# Sequence edits in a minibinder against a DUF2867 domain-containing protein

The target was a DUF2867 domain-containing protein from Alphaproteobacteria.

Target sequence: MPPNSFGRAATARIQILAPAKELDFLDTQSIVLPVPVTPLAAWNIMHARPLPGMKLAVRLRDAISACFGVKRIGGISRTPKAAVKTGDKLDFFLVEALSDEVLTLTVRDRHLDVMTCVSSNSGVLSVTSSVKTHNLFGRVYMIPVRPAHRLIVARTLKRLQQELERRALGG

Starting binder sequence: MSLEDFLYYLQNYYVIYSGTLDGDTFTLKFKDRDGEKYTVTVTDEELENNDDFEDLIEEKLEEEE

In silico complex, binder last:
Amino acid sequence: MPPNSFGRAATARIQILAPAKELDFLDTQSIVLPVPVTPLAAWNIMHARPLPGMKLAVRLRDAISACFGVKRIGGISRTPKAAVKTGDKLDFFLVEALSDEVLTLTVRDRHLDVMTCVSSNSGVLSVTSSVKTHNLFGRVYMIPVRPAHRLIVARTLKRLQQELERRALGG
Amino acid sequence: MSLEDFLYYLQNYYVIYSGTLDGDTFTLKFKDRDGEKYTVTVTDEELENNDDFEDLIEEKLEEEE
Repeated sequence: MPPNSFGRAATARIQILAPAKELDFLDTQSIVLPVPVTPLAAWNIMHARPLPGMKLAVRLRDAISACFGVKRIGGISRTPKAAVKTGDKLDFFLVEALSDEVLTLTVRDRHLDVMTCVSSNSGVLSVTSSVKTHNLFGRVYMIPVRPAHRLIVARTLKRLQQELERRALGG
Repeated sequence: MSLEDFLYYLQNYYVIYSGTLDGDTFTLKFKDRDGEKYTVTVTDEELENNDDFEDLIEEKLEEEE
């Protein structure tokens, strides 16, 4: 039997920045949600505090940015955002889509475009990240970023799962 | 079908713990409700040529043998 949730509404779809052939990076990872949570709430939990190793990742980003004369963009805020709308800024991200099932964030600049889509469907929450580069610097930049990003998402999803399991036990 | 559609449908039946792009090939690692793990690769061409998720995923799982 096909899942009936597909036919009730134009519901959450995993969003990517461009067709796969145009992307320089695409990663998707998911977890089973122990309790229901919106993508925005999930995002806030995932980024509530710095990960171990985040200091190194930020140093690498900043060093690369400095080499190419790009103004340093601050890190992700640790302050939860309860009220966010499409078109708002969430830290340095532009909110492209927001609903009970999807949060899509983008950053675009002269070197690369980045999209992060946090989506939920049938009790599964996914983080899907896509990047399209515009020049050689962007392509080279992505070499160390690919494994770092995959690790960061894996760690933040583990953090999310652990926190939601704690909440399921009453708290 | 699009890659977004494929991922959306896959998510209804499986938990994706790794999905990565290499060239035009997207490699997915996922598990079912019983914890059995699978690795499947799809290309843009395969997605464009198939409109039925269940037919495509069944074909891919048979190729794993």

All structures and effects on binding were computed from models of the complex, and none was measured.

## 1. F26M

The F26M design was predicted to bind about as strongly as the template (the best design so far, initially the starting sequence), which was kept. In the binder's second strand, Phe26 had rested against target Leu26 and Thr28. Methionine retained only Leu26, suggesting that the ring's contact with Thr28 contributed little.

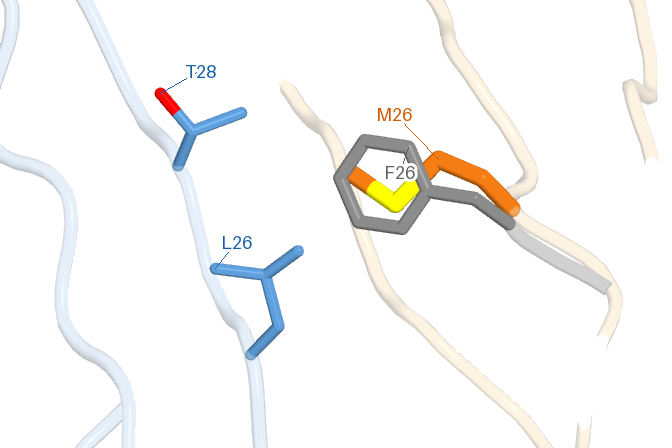
F26M beside target Leu26 and Thr28, with the old side chain in gray, the new one in orange and target residues in blue. Here and below, any dashes link polar atoms that lie close in one sampled model; the discussion ignores those that don't recur across predictions.

## 2. Y13Q, G19N and L21Q

The design carrying Y13Q, G19N and L21Q showed reduced predicted binding and was set aside. In the binder's first strand, Gly19 and Leu21 had formed backbone hydrogen bonds with target Thr28 and Leu26, respectively, and Leu21 had nestled against target Leu23 and Leu26. Tyr13, in the first helix, had no consistent contact. The edited binder could not be placed reliably on the target. Disturbed strand pairing was a plausible cause, although no edit was isolated.

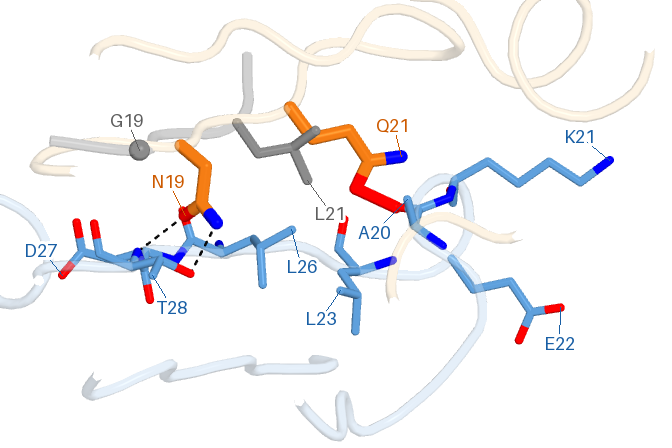
G19N and L21Q with nearby target residues, including Leu23, Leu26 and Thr28.

## 3. Y13F

The Y13F design was essentially no different from the template in predicted binding and was not adopted. Neither ring at this first-helix position engaged the target consistently, so removing the hydroxyl cost no evident interaction.

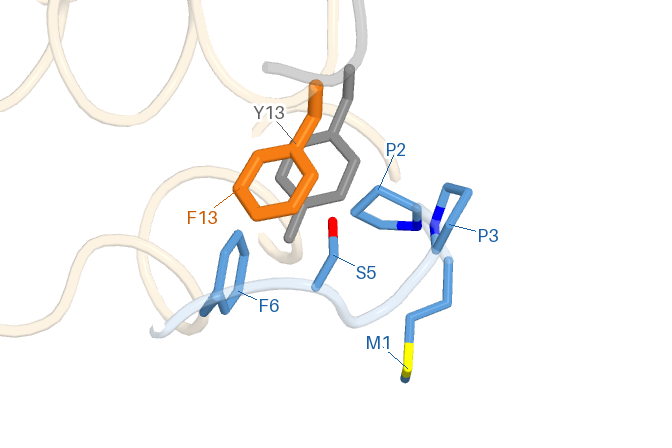
Y13F with target Met1, Pro2, Pro3, Ser5 and Phe6.

## 4. L21F

With L21F swapped in, the design was predicted to be a weaker binder, and leucine was retained. Phenylalanine lay against target Ala20 and Lys21 instead of Leu23 and Leu26, and the backbone hydrogen bond to Leu26 disappeared. Binder Gln11 also lost its hydrogen bond to target Ser126, and binder Phe26 its contact with Thr28. Although hydrophobic, the ring probably had the wrong shape for the site that leucine occupied.

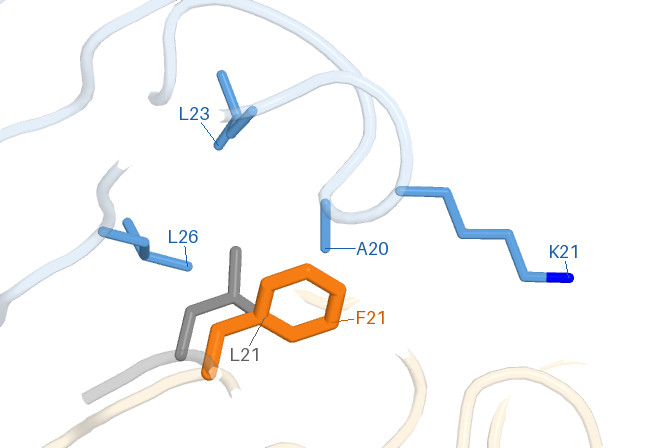
L21F with target Ala20, Lys21, Leu23 and Leu26.

## 5. Y9F

When Y9F was assessed, modelled binding roughly matched that of the template, which stayed unchanged. Neither residue at this first-helix site made a persistent target contact. Elsewhere, binder Gln11 exchanged target Asn121 for Ile14 and binder Phe26 lost Thr28, with no apparent net effect.

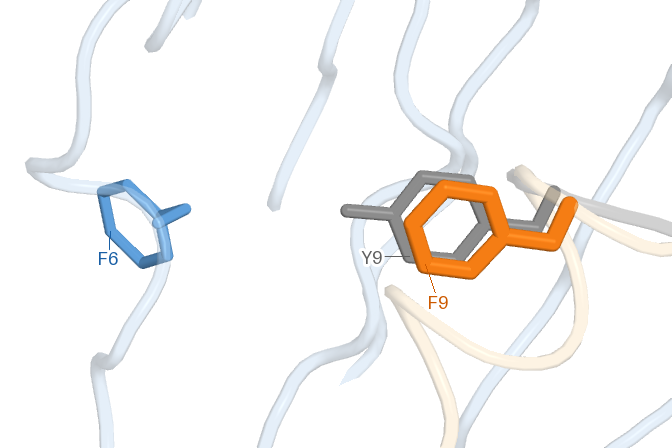
Y9F with target Phe6.

## 6. Y8N

The Y8N design showed improved predicted binding and became the template. In the first helix, Tyr8 had lain against target Ala12, Arg13 and Asn121. Asparagine contacted Arg13 and Ile14 and hydrogen-bonded to the Ile14 backbone, suggesting that a short amide suited this accessible main chain better than a bulky ring. Binder Leu3 and Gln11 also gained contacts with target Ala20 and Ile14, respectively, while binder Leu21 and Phe26 lost those with Leu23 and Thr28.

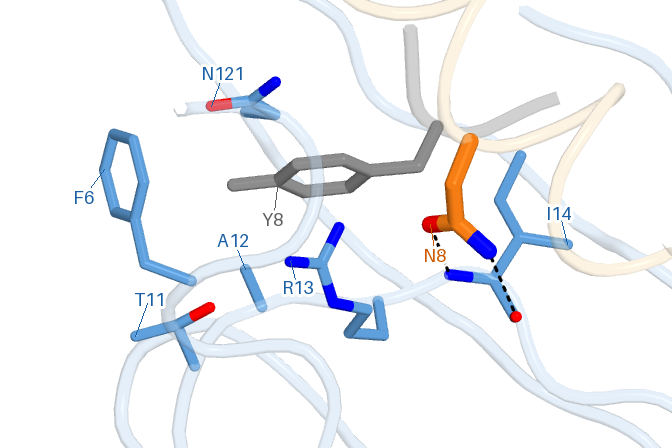
Y8N with nearby target residues, including Ala12, Arg13, Ile14 and Asn121.

## 7. L7A, G19E and E48D

The design combining L7A, G19E and E48D was a far weaker predicted binder than the template and was discarded. Binder Leu7 had made hydrophobic contact with target Ile14, Gly19 had paired with the Thr28 backbone, and Glu48, in the second helix, had formed a salt bridge with target Lys21. No reliable binding arrangement emerged after editing. Shortening either side chain, or adding bulk and charge to the paired strand, could have been responsible.

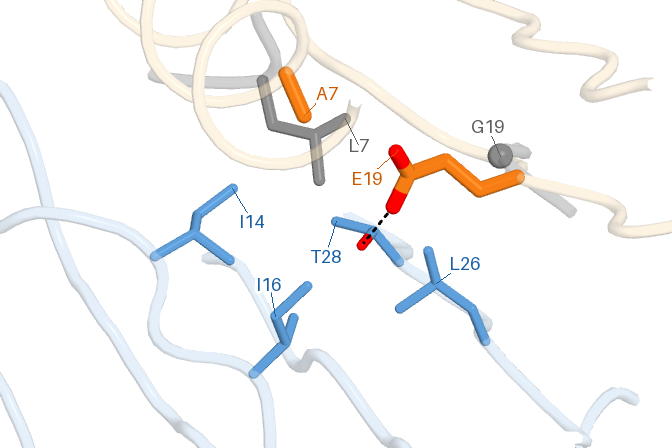
G19E and L7A with target Ile14, Ile16, Leu26 and Thr28.

## 8. L3W, Y17S and F26L

Introducing L3W, Y17S and F26L left predicted binding about level with the template, which was kept. In the first helix, Trp3 preserved leucine's contacts with target Ala20 and Leu26, while binder Leu26 only grazed target Leu26. Binder Tyr17 had brushed target Thr28, Gln29 and Ser30. Its replacement, serine, paired with the Ser30 backbone as binder Ile16 lost that pairing, so the changes may have cancelled out. Binder Glu4 additionally reached target Gln15.

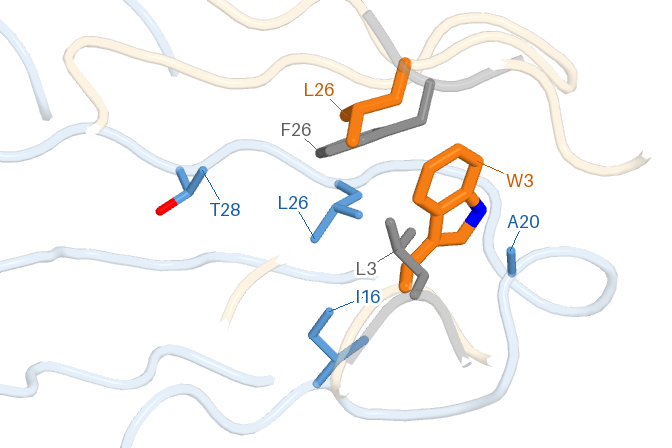
L3W and F26L with target Ile16, Ala20, Leu26 and Thr28.

## 9. D5N

The D5N design was computed to bind about as strongly as the template and was not carried forward. In this template, first-helix Asp5 had no stable partner on the target, whereas asparagine hydrogen-bonded to target Arg13. Such a bond may gain little over the bonds to water that it replaces.

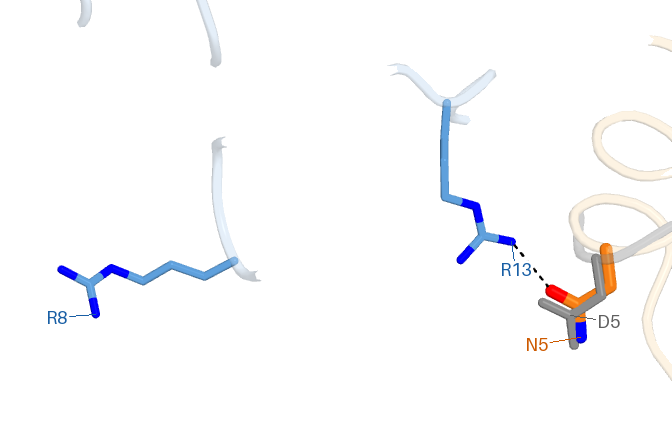
D5N with target Arg8 and Arg13.

## 10. D44S

The D44S design showed essentially unchanged predicted binding, and the template stood. In the second helix, Asp44 had only skimmed target Ala20 and Lys21. Serine settled against Lys21 without forming a hydrogen bond, apparently too small a gain to matter.

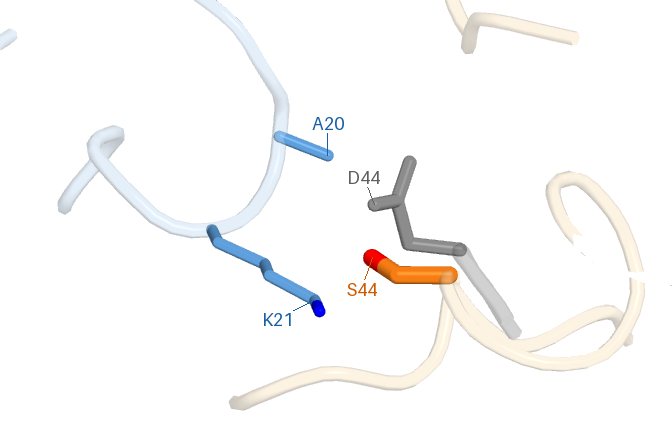
D44S with target Ala20 and Lys21.

## 11. L3Y

The L3Y design was comparable to the template in modelled binding and was not retained. Tyrosine kept leucine's contact with target Leu26 but lost Ala20. Binder Phe26 reached Ala20 instead, possibly compensating.

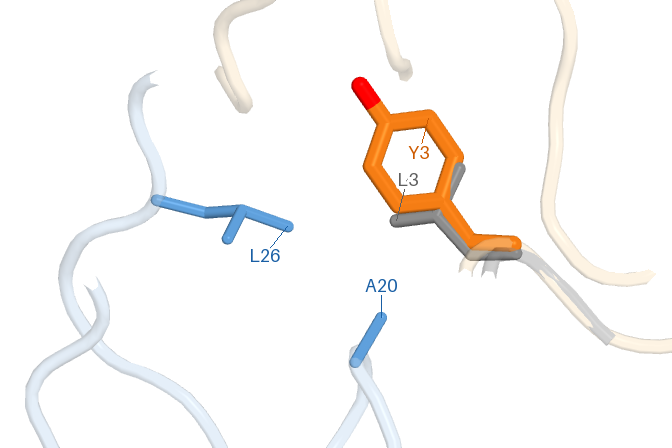
L3Y with target Ala20 and Leu26.

## 12. Q11N

With Q11N in place, the design was expected to bind much like the template, which was kept. In the first helix, Gln11 had contacted target Ile14 and Asn121 and hydrogen-bonded to Ser126. The shorter asparagine stayed against Ile14 and traded the Ser126 bond for a backbone hydrogen bond with Asn121, seemingly an even exchange.

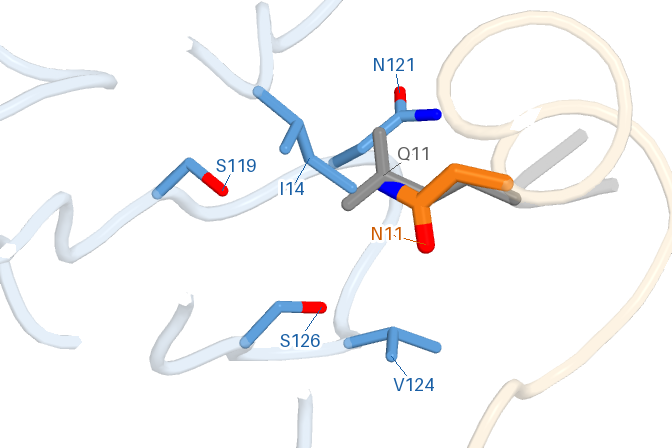
Q11N with target Ile14, Ser119, Asn121, Val124 and Ser126.

## 13. L21V

The L21V design was predicted to bind less strongly than the template and was dropped. Valine still touched target Leu26, but the backbone hydrogen bond to that residue was lost. A shorter side chain branching close to the main chain may have seated this end of the strand less well. As with phenylalanine, hydrophobicity alone appeared insufficient.

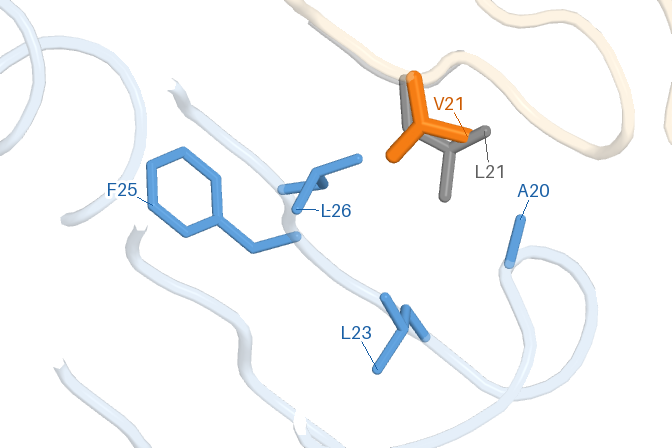
L21V with target Ala20, Leu23, Phe25 and Leu26.

## 14. L3F, N8M and N12G

The design with L3F, N8M and N12G, all in the first helix, showed reduced predicted binding and was rejected. Phe3 preserved the contacts with target Ala20 and Leu26. Met8 lay against target Ala12, Arg13 and Ile14 but lacked asparagine's bond to the Ile14 backbone, and Gly12 gave up a hydrogen bond to target Asn121. Binder Leu7 gained target Thr28, and binder Gln11 exchanged Ile14 for Val124. The missing hydrogen bonds or glycine's low helix propensity could explain the decline, but the edits were not separated.

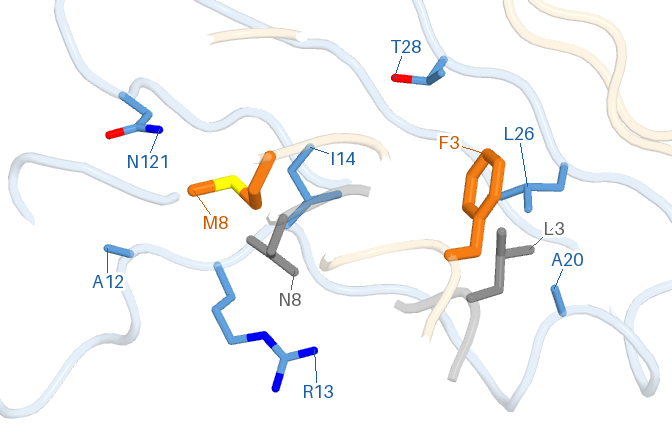
N8M and L3F with nearby target residues, including Arg13, Ile14, Ala20 and Leu26.

## 15. L3I

The L3I design was about equal to the template in predicted binding and was not adopted. Isoleucine, like leucine, met target Ala20 and Leu26, consistent with a hydrophobic patch that accepted several shapes.

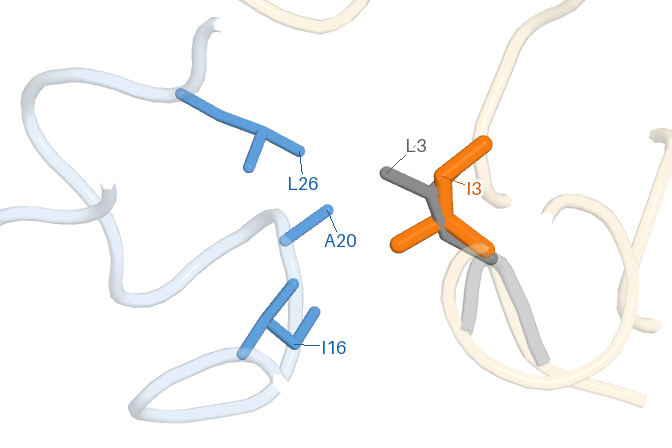
L3I with target Ile16, Ala20 and Leu26.

## 16. D44E

Swapping in D44E gave a stronger predicted binder, which became the template and also carried Y8N. Where aspartate had scarcely reached target Ala20 and Lys21, glutamate lay against both and hydrogen-bonded to the Lys21 backbone. Because the charge was unchanged and the short serine had brought no benefit, the extra reach was the likely advantage.

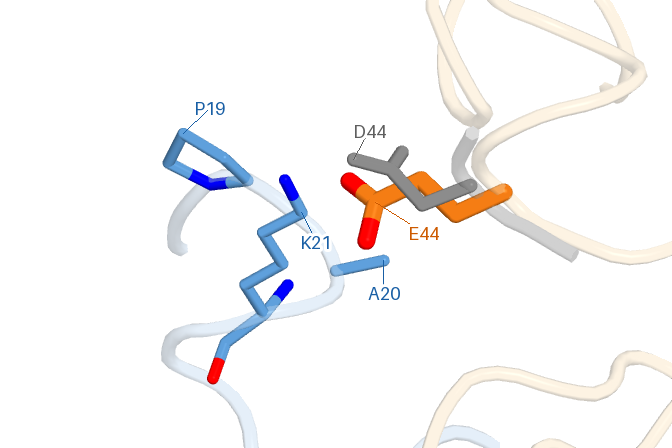
D44E with target Pro19, Ala20 and Lys21.

## 17. E45D

When E45D was assessed, computed binding remained close to that of the template, which was retained. Although adjacent to Glu44 in the binder's second helix, this position made no sustained target contact with either acidic side chain.

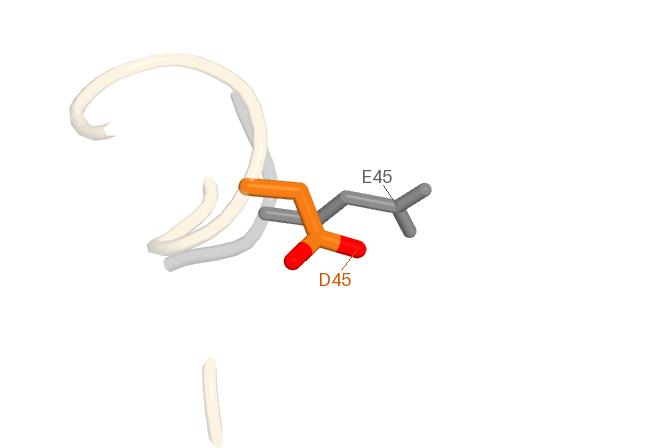
E45D, with no target residue near enough to be drawn.

## 18. E4Q, Q11N and F26I

The design carrying E4Q, Q11N and F26I showed improved predicted binding and became the template. In the first helix, Gln4 kept glutamate's contacts with target Gln15 and Ile16, added Ile14 and hydrogen-bonded to the Ile16 backbone. Asn11 retained target Ile14 and the Ser126 bond, lost the hydrogen bonding to Ser119 seen in the preceding template, and formed a backbone hydrogen bond with Asn121. Binder Ile26 only brushed target Ala20 and Leu26, where phenylalanine had rested on Leu26.

Elsewhere, binder Leu3 exchanged target Leu26 for Ile16, and Glu44 gained target Pro19. Binder Leu21 exchanged target Ala20 for Leu23 and lost its backbone bond to Leu26, so that bond was apparently not indispensable. Gln4 was a plausible contributor, since an amide can donate as well as accept hydrogen bonds and Q11N alone had been neutral earlier. The gain nevertheless could not be assigned to any one edit.

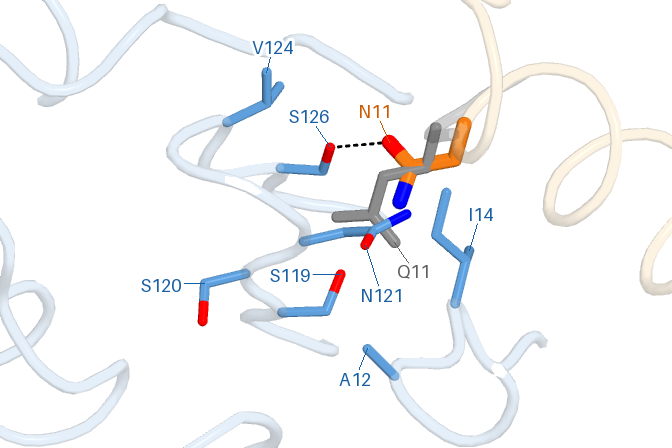
Q11N with nearby target residues, including Ile14, Ser119, Asn121 and Ser126.

## 19. K31F

The K31F design was much the same as the template in predicted binding and was not kept. In the second strand, Lys31 had made no lasting target contact. Phenylalanine reached target Val32, but the contacts did not explain why this hydrophobic addition brought no gain.

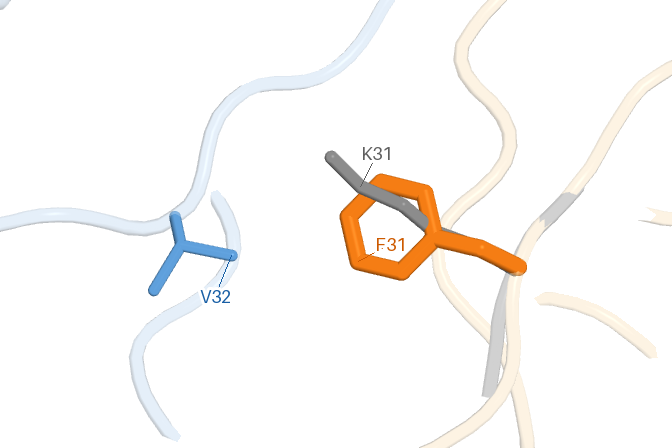
K31F with target Val32.

## Final design and interface preferences

The best design overall was design 18, which carried E4Q, Y8N, Q11N, F26I and D44E and was predicted to bind far better than the starting sequence.

Final binder sequence: MSLQDFLNYLNNYYVIYSGTLDGDTITLKFKDRDGEKYTVTVTEEELENNDDFEDLIEEKLEEEE

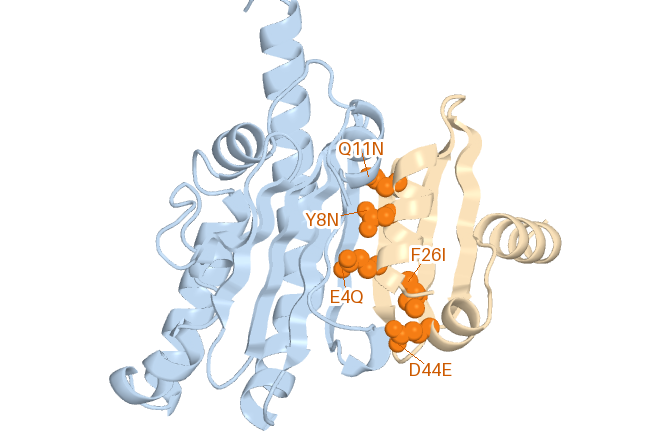
The final complex, with the target in pale blue, the binder in pale orange and side chains that differ from the start as orange spheres.

The predictions favored polar side chains of the right length to hydrogen-bond with the target backbone. Binder Asn8 reached target Ile14, Glu44 reached Ala20 and Lys21, and Gln4, supported only as part of a combination, reached Ile16. Alongside these, the binder's first helix placed hydrophobic Leu3 against target Ile16 and Ala20 and Leu7 against Ile14, while Asn11 and Asn12 bonded to target Asn121 and Asn11 also to Ser126.

The favored designs also kept the first strand paired with the target, finally through binder Ile16 with target Ser30 and Gly19 with Thr28. Around this pairing, binder Val15 contacted target Ser30, Val32 and Val124, Thr20 met Arg150, and Leu21 fitted against Leu23 and Leu26.

The models disfavored replacing binder Leu21 with phenylalanine or valine. They also disfavored combinations that put a larger polar residue at Gly19 or removed the amides of Asn8 and Asn12, although individual effects were unresolved. Binder positions 3 and 26 tolerated varied hydrophobic side chains, and new contacts from positions 5 and 31 offered no predicted benefit.